# Antibody mutations at an aspartate-bearing loop of YajC

An aspartate, followed by a glycine in a short loop between strands, marked this site on YajC, an accessory subunit of the bacterial Sec translocon. The neighboring strands offered hydrophobic side chains, an arginine and a lysine. The binder was an antibody Fv, numbered here sequentially along each chain. All structures and binding outcomes were computed, and none was measured.

Target sequence: MFKGKRHKEHQAMLSKLAAGDEVVTAGGLLGKVTEVNDSFVTVEIADGVRIKVQRQQISQLVPKGTYKSA

Starting design: VH: QVQLLESGGKLVKPGGSLRLSCAASGFTFSDSTMIWIRQAPGKGLEWISYIKSDGVPFIYADSLMGRFTISRDNAKNSLYLQMNSLRTEDTAVYYCARRKQIELGLIELEAGLAHWGQGTLVTVSS VL: DIVMTQSPLSLPVTPGEPASISCRSSQSVLLIFGLNLLEWYLQKPGQSPQLLIYLASNRDSGVPDRFSGSGSGTDFTLKISRVEAEDAGVYYCMQSFGPPRTFGGGTKVEIK

Computed backbone of the complex, before any changes:
Amino acid sequence: MFKGKRHKEHQAMLSKLAAGDEVVTAGGLLGKVTEVNDSFVTVEIADGVRIKVQRQQISQLVPKGTYKSA
Amino acid sequence: QVQLLESGGKLVKPGGSLRLSCAASGFTFSDSTMIWIRQAPGKGLEWISYIKSDGVPFIYADSLMGRFTISRDNAKNSLYLQMNSLRTEDTAVYYCARRKQIELGLIELEAGLAHWGQGTLVTVSS
Amino acid sequence: DIVMTQSPLSLPVTPGEPASISCRSSQSVLLIFGLNLLEWYLQKPGQSPQLLIYLASNRDSGVPDRFSGSGSGTDFTLKISRVEAEDAGVYYCMQSFGPPRTFGGGTKVEIK
Repeated sequence: MFKGKRHKEHQAMLSKLAAGDEVVTAGGLLGKVTEVNDSFVTVEIADGVRIKVQRQQISQLVPKGTYKSA
Repeated sequence: QVQLLESGGKLVKPGGSLRLSCAASGFTFSDSTMIWIRQAPGKGLEWISYIKSDGVPFIYADSLMGRFTISRDNAKNSLYLQMNSLRTEDTAVYYCARRKQIELGLIELEAGLAHWGQGTLVTVSS
Repeated sequence: DIVMTQSPLSLPVTPGEPASISCRSSQSVLLIFGLNLLEWYLQKPGQSPQLLIYLASNRDSGVPDRFSGSGSGTDFTLKISRVEAEDAGVYYCMQSFGPPRTFGGGTKVEIK
């Protein structure tokens, strides 16, 4: 299996994920991380609604405050 | 067995203050989102405010903003509502309630107010 | 605010007959994954409200199976297949999709 530069940058981002980070999933869902486990990241997508997302399905970090303003 | 018991409701004059309490038992209070809901006599239900397990409060109505403060004391399993600058339209039965948490596969959500107290009557009248 | 409109406002019912209560929201309360953030409550005379249905169609623990909820998006229905005397009271729908959470105006079910 071959890995490119973009894969390494993505893996570095995933390794730094923490509660409080705001993210977009591969499916396009915006949310705030509430918990990070080895395989899954728990993401709040609406008030009182959380989903468990496979770690690699987090596509990017977004600036703090994005979740509330969107 | 989950129990919620409100107290502190009484007759107060307009402009007065009152603190309501809700004593909780039968569940892990520190993990629960707690809610105040009121019902004016002969009227429907109004969701006033809630406070998450971490102590972050939310008050919905602008007319209550700055007058009402929700708080909790996890060591005493107690929820509070401090009401200031009371008006006649604040006359109501005040209920505390607990938000149910459910899991649906990979989804966790708060759905349902499965537990309610008996209510405490606040009357604001000259 | 999302306005929740219930009909009818009053519903007299003979024991043993079915009852149907409508709740309509001013905008969709359907979240992703098919989650309709809609709840039903019963307030019996002199009592606190009690949860009947959450997520539009799920009965809370201990709620008899004669109660069923249905609907999606903006239109929801609570049905009681055979009304019993203890079912008298005011029924409220509530949406938890938007801030603030809002209740419907209530439907008073009376036993004839």

In the starting model, CDR-H3 ran alongside the target, forming backbone hydrogen bonds with its G48, R50 and K52. CDR-L1 covered the target's L29, A46, V49 and I51, while heavy-chain Y50, heavy-chain K52 and light-chain R101 surrounded its D47. Each mutant was built on and compared with the reference, the best design up to that point.

## Light-chain L31M

Light-chain L31, in CDR-L1, rested against the target's A46 and V49. Against the reference, the methionine mutant was predicted to be about equivalent, and it was not kept. Methionine preserved those contacts and also reached I45, suggesting that a flexible hydrophobic side chain suited the patch but gained little from extra reach.

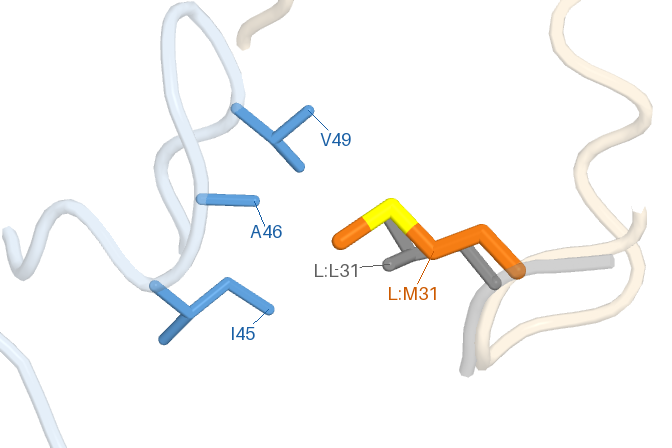
Light-chain L31M beside target I45, A46 and V49, with the old side chain gray, the new one orange and target residues blue. These views use one predicted model apiece and draw its polar contacts as dashes; the description keeps to bonds found in a majority of the models.

## Heavy-chain Q101W and I107L

In CDR-H3, Q101 grazed the target's R50, and I107 brushed V49, R50 and I51. The double mutant was predicted to associate about as readily as the reference, which stayed. Tryptophan lay against G48 and R50, and leucine against I51. However, heavy-chain E108 lost its packing with R50, and heavy-chain E110 came near the like-charged D47, so gains and losses may have cancelled.

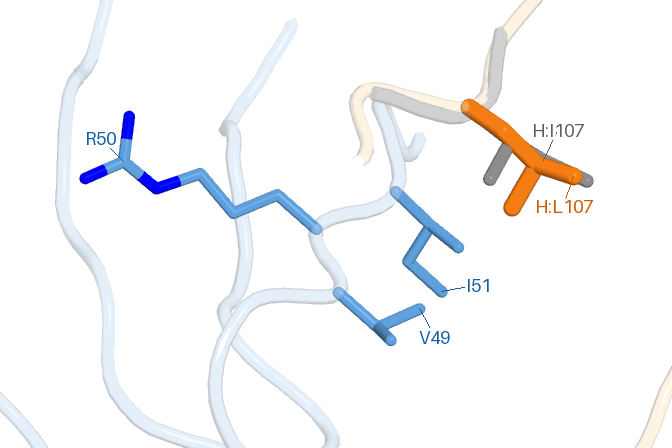
Heavy-chain I107L with target V49, R50 and I51.

## Light-chain R101Q

Light-chain R101, in CDR-L3, formed a salt bridge with the target's D47. Put simply, glutamine made the binder stick less tightly in the prediction, and it was dropped. It still hydrogen-bonded to D47, but a neutral amide probably could not replace the charge pairing. Heavy-chain E108 also lost its packing against the target's R50.

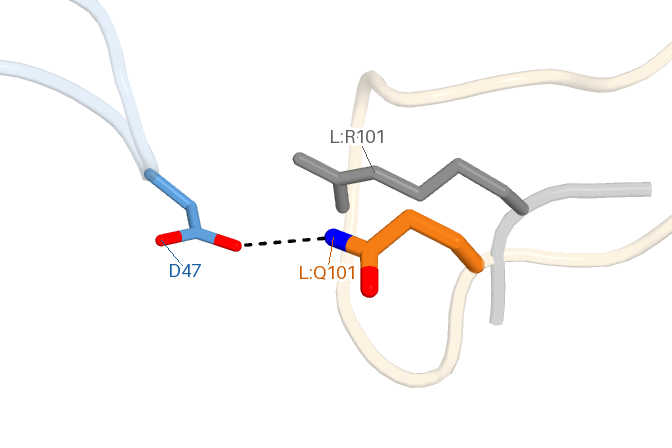
Light-chain R101Q with target D47.

## Light-chain R101H

Histidine was next to replace the arginine paired with the target's D47. Swapped into the reference, it impaired predicted binding and was set aside. It hydrogen-bonded to D47, and light-chain P99 came into contact with that residue too. Being shorter and mostly uncharged at neutral pH, histidine likely shared glutamine's shortcoming.

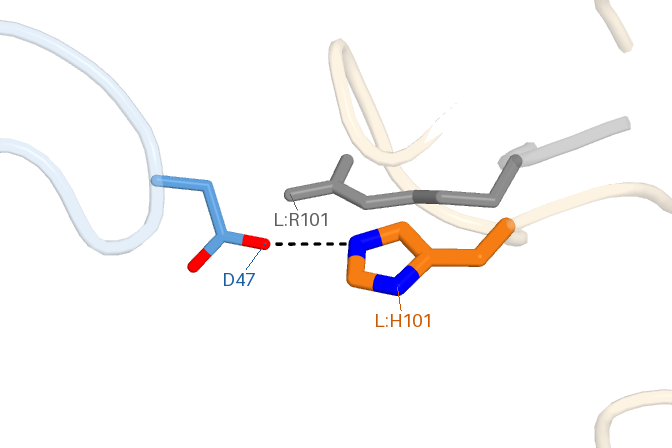
Light-chain R101H with target D47.

## Heavy-chain E108I

Heavy-chain E108, in CDR-H3, formed salt bridges with the target's R50 and K52, leaned on R50 and shared a backbone hydrogen bond with it. According to the prediction, isoleucine made the binder better at holding the target, and this mutant became the reference. The backbone bond survived, and isoleucine nestled against both basic residues. Arginine and lysine have long hydrocarbon stems, and covering these may have been worth more than salt bridges that competed with water.

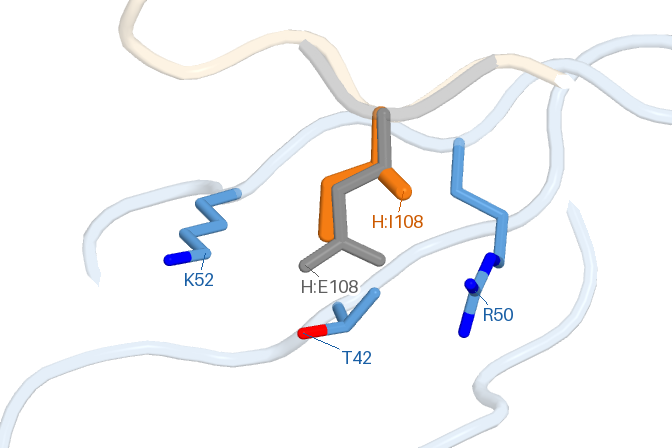
Heavy-chain E108I with target T42, R50 and K52.

## Light-chain R101I

In the new reference, light-chain R101 hydrogen-bonded to the backbone of the target's D47 as well as pairing with its charge. The isoleucine mutant compared unfavorably in the prediction and was discarded. Isoleucine, which has no polar side-chain group, made no lasting target contact, and light-chain F33 let go of I51. Heavy-chain R99 gained a salt bridge to D47 and heavy-chain Y50 pressed against it, apparently without making up the loss.

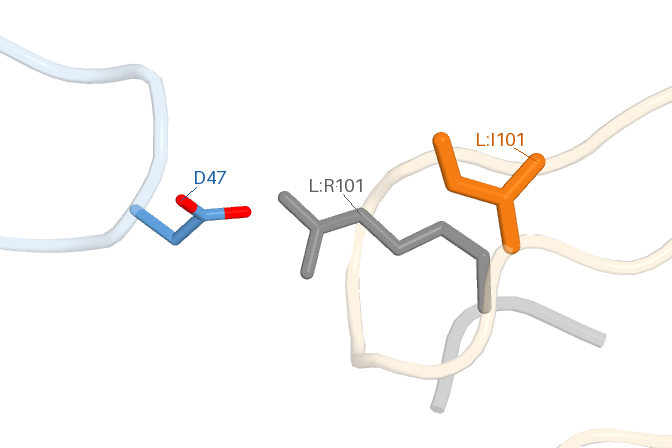
Light-chain R101I with target D47.

## Heavy-chain E110T and light-chain L31W

Heavy-chain E110, in CDR-H3, lay against the target's G48 and shared a backbone hydrogen bond with it, while light-chain L31 touched A46 and V49. The double mutant was predicted to associate far less readily than the reference and was rejected. Its placement on the target was too uncertain for contacts to be read. Tryptophan may have crowded the patch, or threonine disturbed the loop, but neither was tested alone.

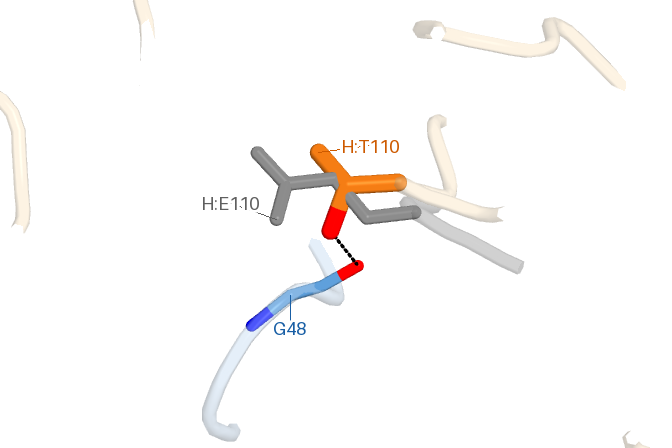
Heavy-chain E110T with target G48.

## Heavy-chain E110L

Here only the glutamate beside the target's G48 was changed. In short, leucine was expected to loosen the binder's grip, and it was not retained. The backbone bond and packing with G48 persisted, and heavy-chain K52, F58 and R99 gained contacts with the target's S69, A70 and D47, respectively. These contacts did not explain the decline.

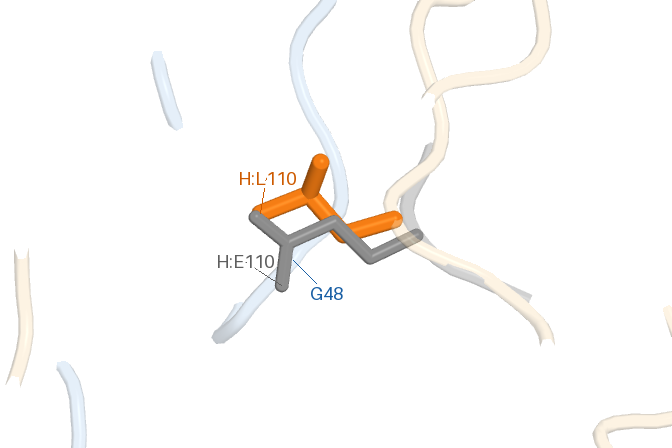
Heavy-chain E110L with target G48.

## Heavy-chain L106F and light-chain P99L

Heavy-chain L106, in CDR-H3, touched the target's K52 and was hydrogen-bonded to it backbone to backbone. Light-chain P99, in CDR-L3, had no consistent target contact. Introduced together, the mutations boosted predicted binding, and both were carried forward. Phenylalanine kept the backbone bond but settled against I51, while the new leucine touched D47. Added nonpolar contact was a plausible cause, though neither mutation could be credited separately.

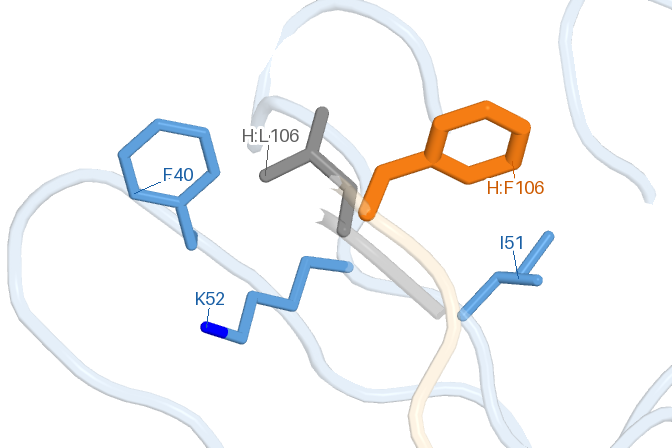
Heavy-chain L106F with target F40, I51 and K52.

## Heavy-chain V56I and F58G

Neither of these CDR-H2 residues had a persistent target contact. By the prediction, the double mutant was no better or worse at holding the target, so the reference stood. The replacements also stayed clear of the target, although heavy-chain Y50 gained packing against D47. That even an aromatic ring could be removed suggested these positions lay outside the working interface.

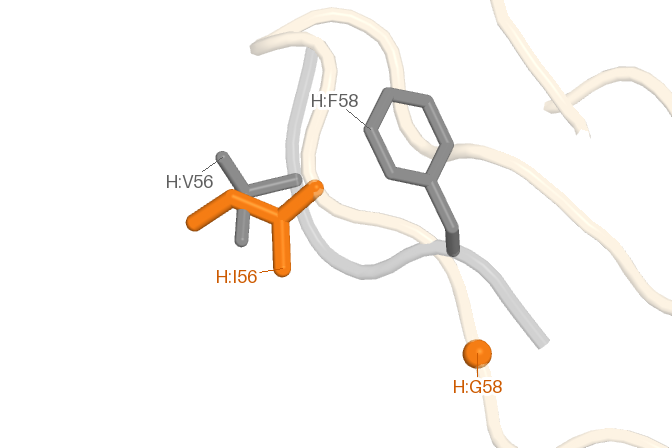
Heavy-chain V56I and F58G, with no target residue near enough to be drawn.

## Heavy-chain L109A

Heavy-chain L109, in CDR-H3, sat against the target's V49. The alanine mutant was predicted to outperform the reference and took its place. Alanine only skimmed G48 and V49, so added contact did not account for the gain. A smaller side chain may have let the neighboring backbone settle more comfortably along the target.

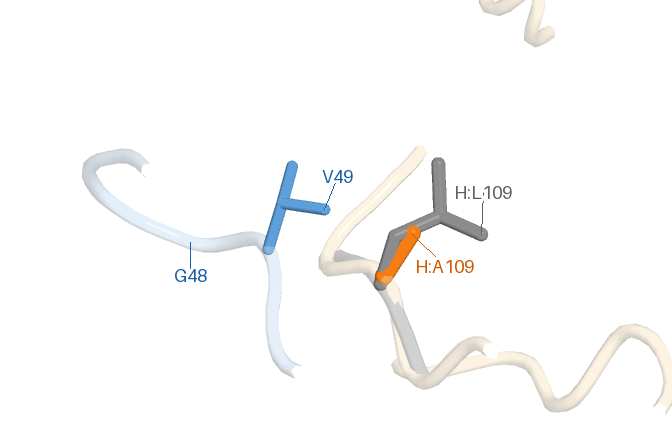
Heavy-chain L109A with target G48 and V49.

## Heavy-chain F106D

Heavy-chain F106 covered the target's I51 and bonded through its backbone to the target's K52. The aspartate mutant was predicted to associate less readily and was dropped. The backbone bond remained, but the I51 contact vanished, and no salt bridge to the nearby lysine appeared. The position seemed to call for a nonpolar surface.

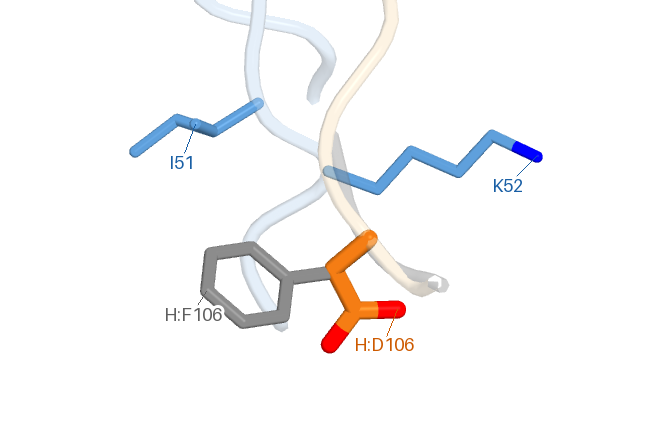
Heavy-chain F106D with target I51 and K52.

## Heavy-chain I108Q

Heavy-chain I108 lay across the target's R50 and K52, with a backbone bond to R50. In plain terms, glutamine weakened the modelled hold, and isoleucine stayed. Glutamine kept the backbone bond and added a hydrogen bond to R50, but gave up the packing. Heavy-chain E110 gained a salt bridge to R50, while heavy-chain E103 lost one to the target's K52. As with glutamate, polar interactions here appeared less useful than hydrophobic cover.

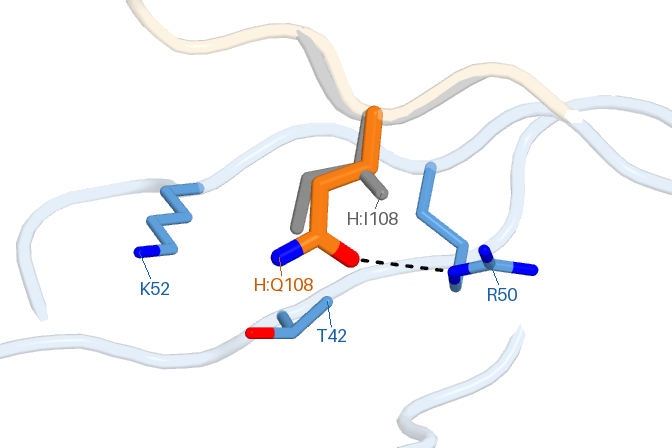
Heavy-chain I108Q with target T42, R50 and K52.

## Heavy-chain E110Q

This mutation removed the charge of the glutamate lying against the target's G48 while preserving its shape. Placed in the reference, it reduced predicted binding and was not kept. The G48 contacts held, and heavy-chain K52 gained a salt bridge with the target's E44, so the contacts again offered no explanation. Since leucine also fell short, the negative charge may have mattered, perhaps through the nearby target R50.

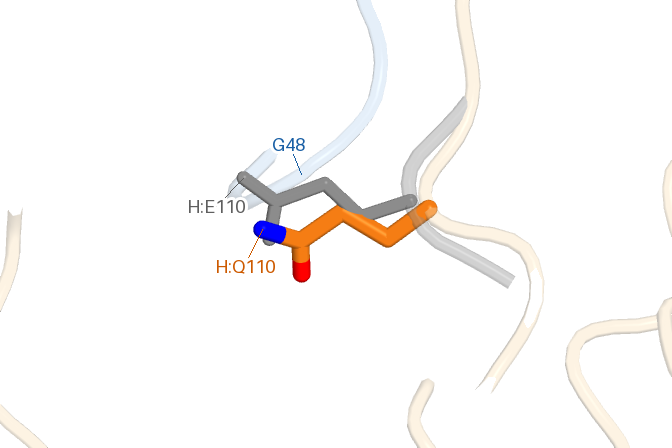
Heavy-chain E110Q with target G48.

## Light-chain R101P

Light-chain R101 still held both the side chain and the backbone of the target's D47. According to the prediction, proline left the binder worse at holding the target, and arginine was retained. Proline made no stable target contact, and light-chain I32 lost touch with L29. It may have distorted CDR-L3, but the missing positive charge was common to every replacement here.

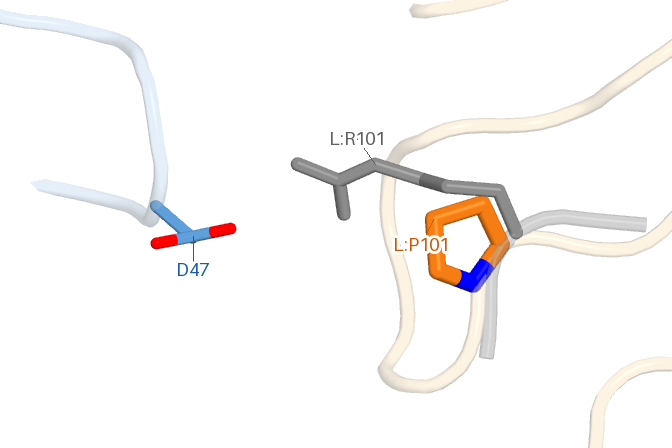
Light-chain R101P with target D47.

## Light-chain L37G

Light-chain L37, in CDR-L1, pressed against the target's V49. The glycine mutant was predicted to be far worse than the reference and was rejected. Beyond the loss of that contact, light-chain L31 left A46 and V49, and light-chain I32 shifted from L29 to I45. Heavy-chain K52 gained a salt bridge to E44. The spread of changes suggested that L37 also braced CDR-L1, which a flexible glycine could not do.

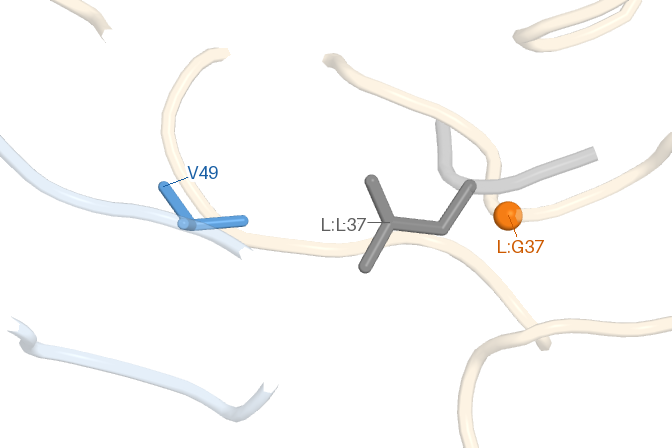
Light-chain L37G with target V49.

## Heavy-chain K52A

Heavy-chain K52, in CDR-H2, formed a salt bridge with the target's D47. The alanine mutant was expected to associate less readily and was set aside. Alanine no longer engaged the target, and light-chain I32 lost its contact with L29. The aspartate apparently benefited from a positive partner on each antibody chain.

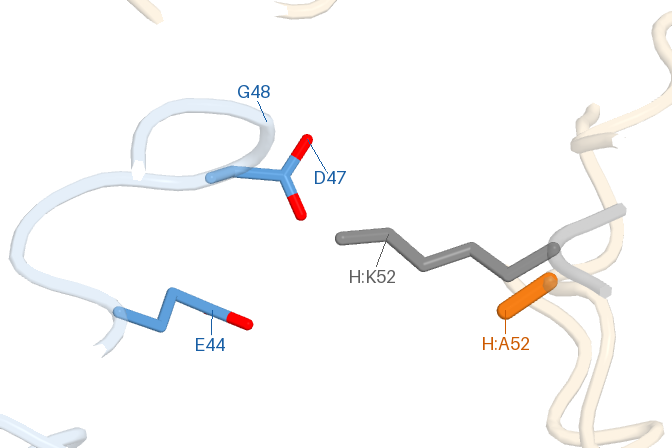
Heavy-chain K52A with target E44, D47 and G48.

## Heavy-chain Y50H and light-chain L31T

Heavy-chain Y50, in CDR-H2, hydrogen-bonded to the target's D47, and light-chain L31 covered A46 and V49. Put simply, the pair made the binder stick far less tightly in the prediction, and neither was kept. Histidine preserved a bond to D47, but threonine made no regular contact, and light-chain I32 and F33 both left L29. Heavy-chain K52 and F58 gained contacts with E44 and D47, respectively. Lost hydrophobic cover was a plausible cause, though the two mutations were not separated.

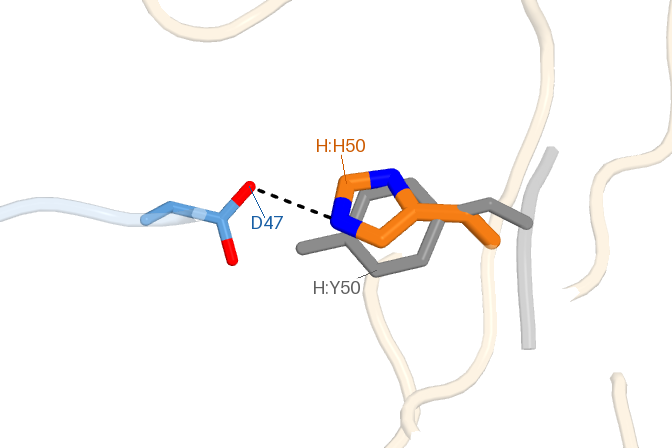
Heavy-chain Y50H with target D47.

## The resulting design

The best design overall carried heavy-chain L106F, E108I and L109A with light-chain P99L. It was predicted to bind far better than the starting design, and its interface was modelled with confidence.

Final design: VH: QVQLLESGGKLVKPGGSLRLSCAASGFTFSDSTMIWIRQAPGKGLEWISYIKSDGVPFIYADSLMGRFTISRDNAKNSLYLQMNSLRTEDTAVYYCARRKQIELGFIIAEAGLAHWGQGTLVTVSS VL: DIVMTQSPLSLPVTPGEPASISCRSSQSVLLIFGLNLLEWYLQKPGQSPQLLIYLASNRDSGVPDRFSGSGSGTDFTLKISRVEAEDAGVYYCMQSFGLPRTFGGGTKVEIK

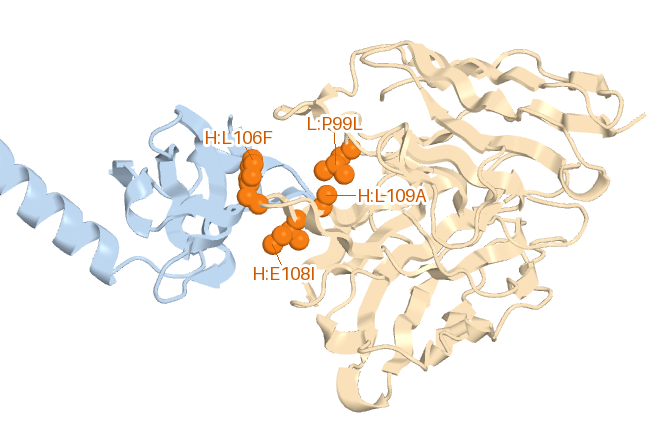
The final complex, with the target pale blue, the binder pale orange and side chains differing from the start as orange spheres.

## What the predictions favored against YajC

At the target's D47, the predictions favored positive charges from both light-chain R101 and heavy-chain K52, with heavy-chain Y50 supplying a hydrogen bond. Neutral hydrogen-bonding side chains did not substitute for the arginine.

Along the target's G48 to K52, they favored a CDR-H3 paired through its backbone. On the heavy chain, that meant phenylalanine at 106 against I51, isoleucine at 108 across the basic side chains, a small alanine at 109 and glutamate at 110. Polar residues at 106 and 108, and neutral ones at 110, were best avoided.

Over the target's L29, I45, A46, V49 and I51, they favored hydrophobic cover from light-chain L31, I32, F33 and L37. Methionine was tolerated at 31, whereas tryptophan and threonine appeared there only in double mutants that fared far worse. Glycine at 37 was strongly disfavored. Throughout, additional contacts were an unreliable guide, and a salt bridge that seemed important at the acidic loop did not imply that one was needed at the basic strand.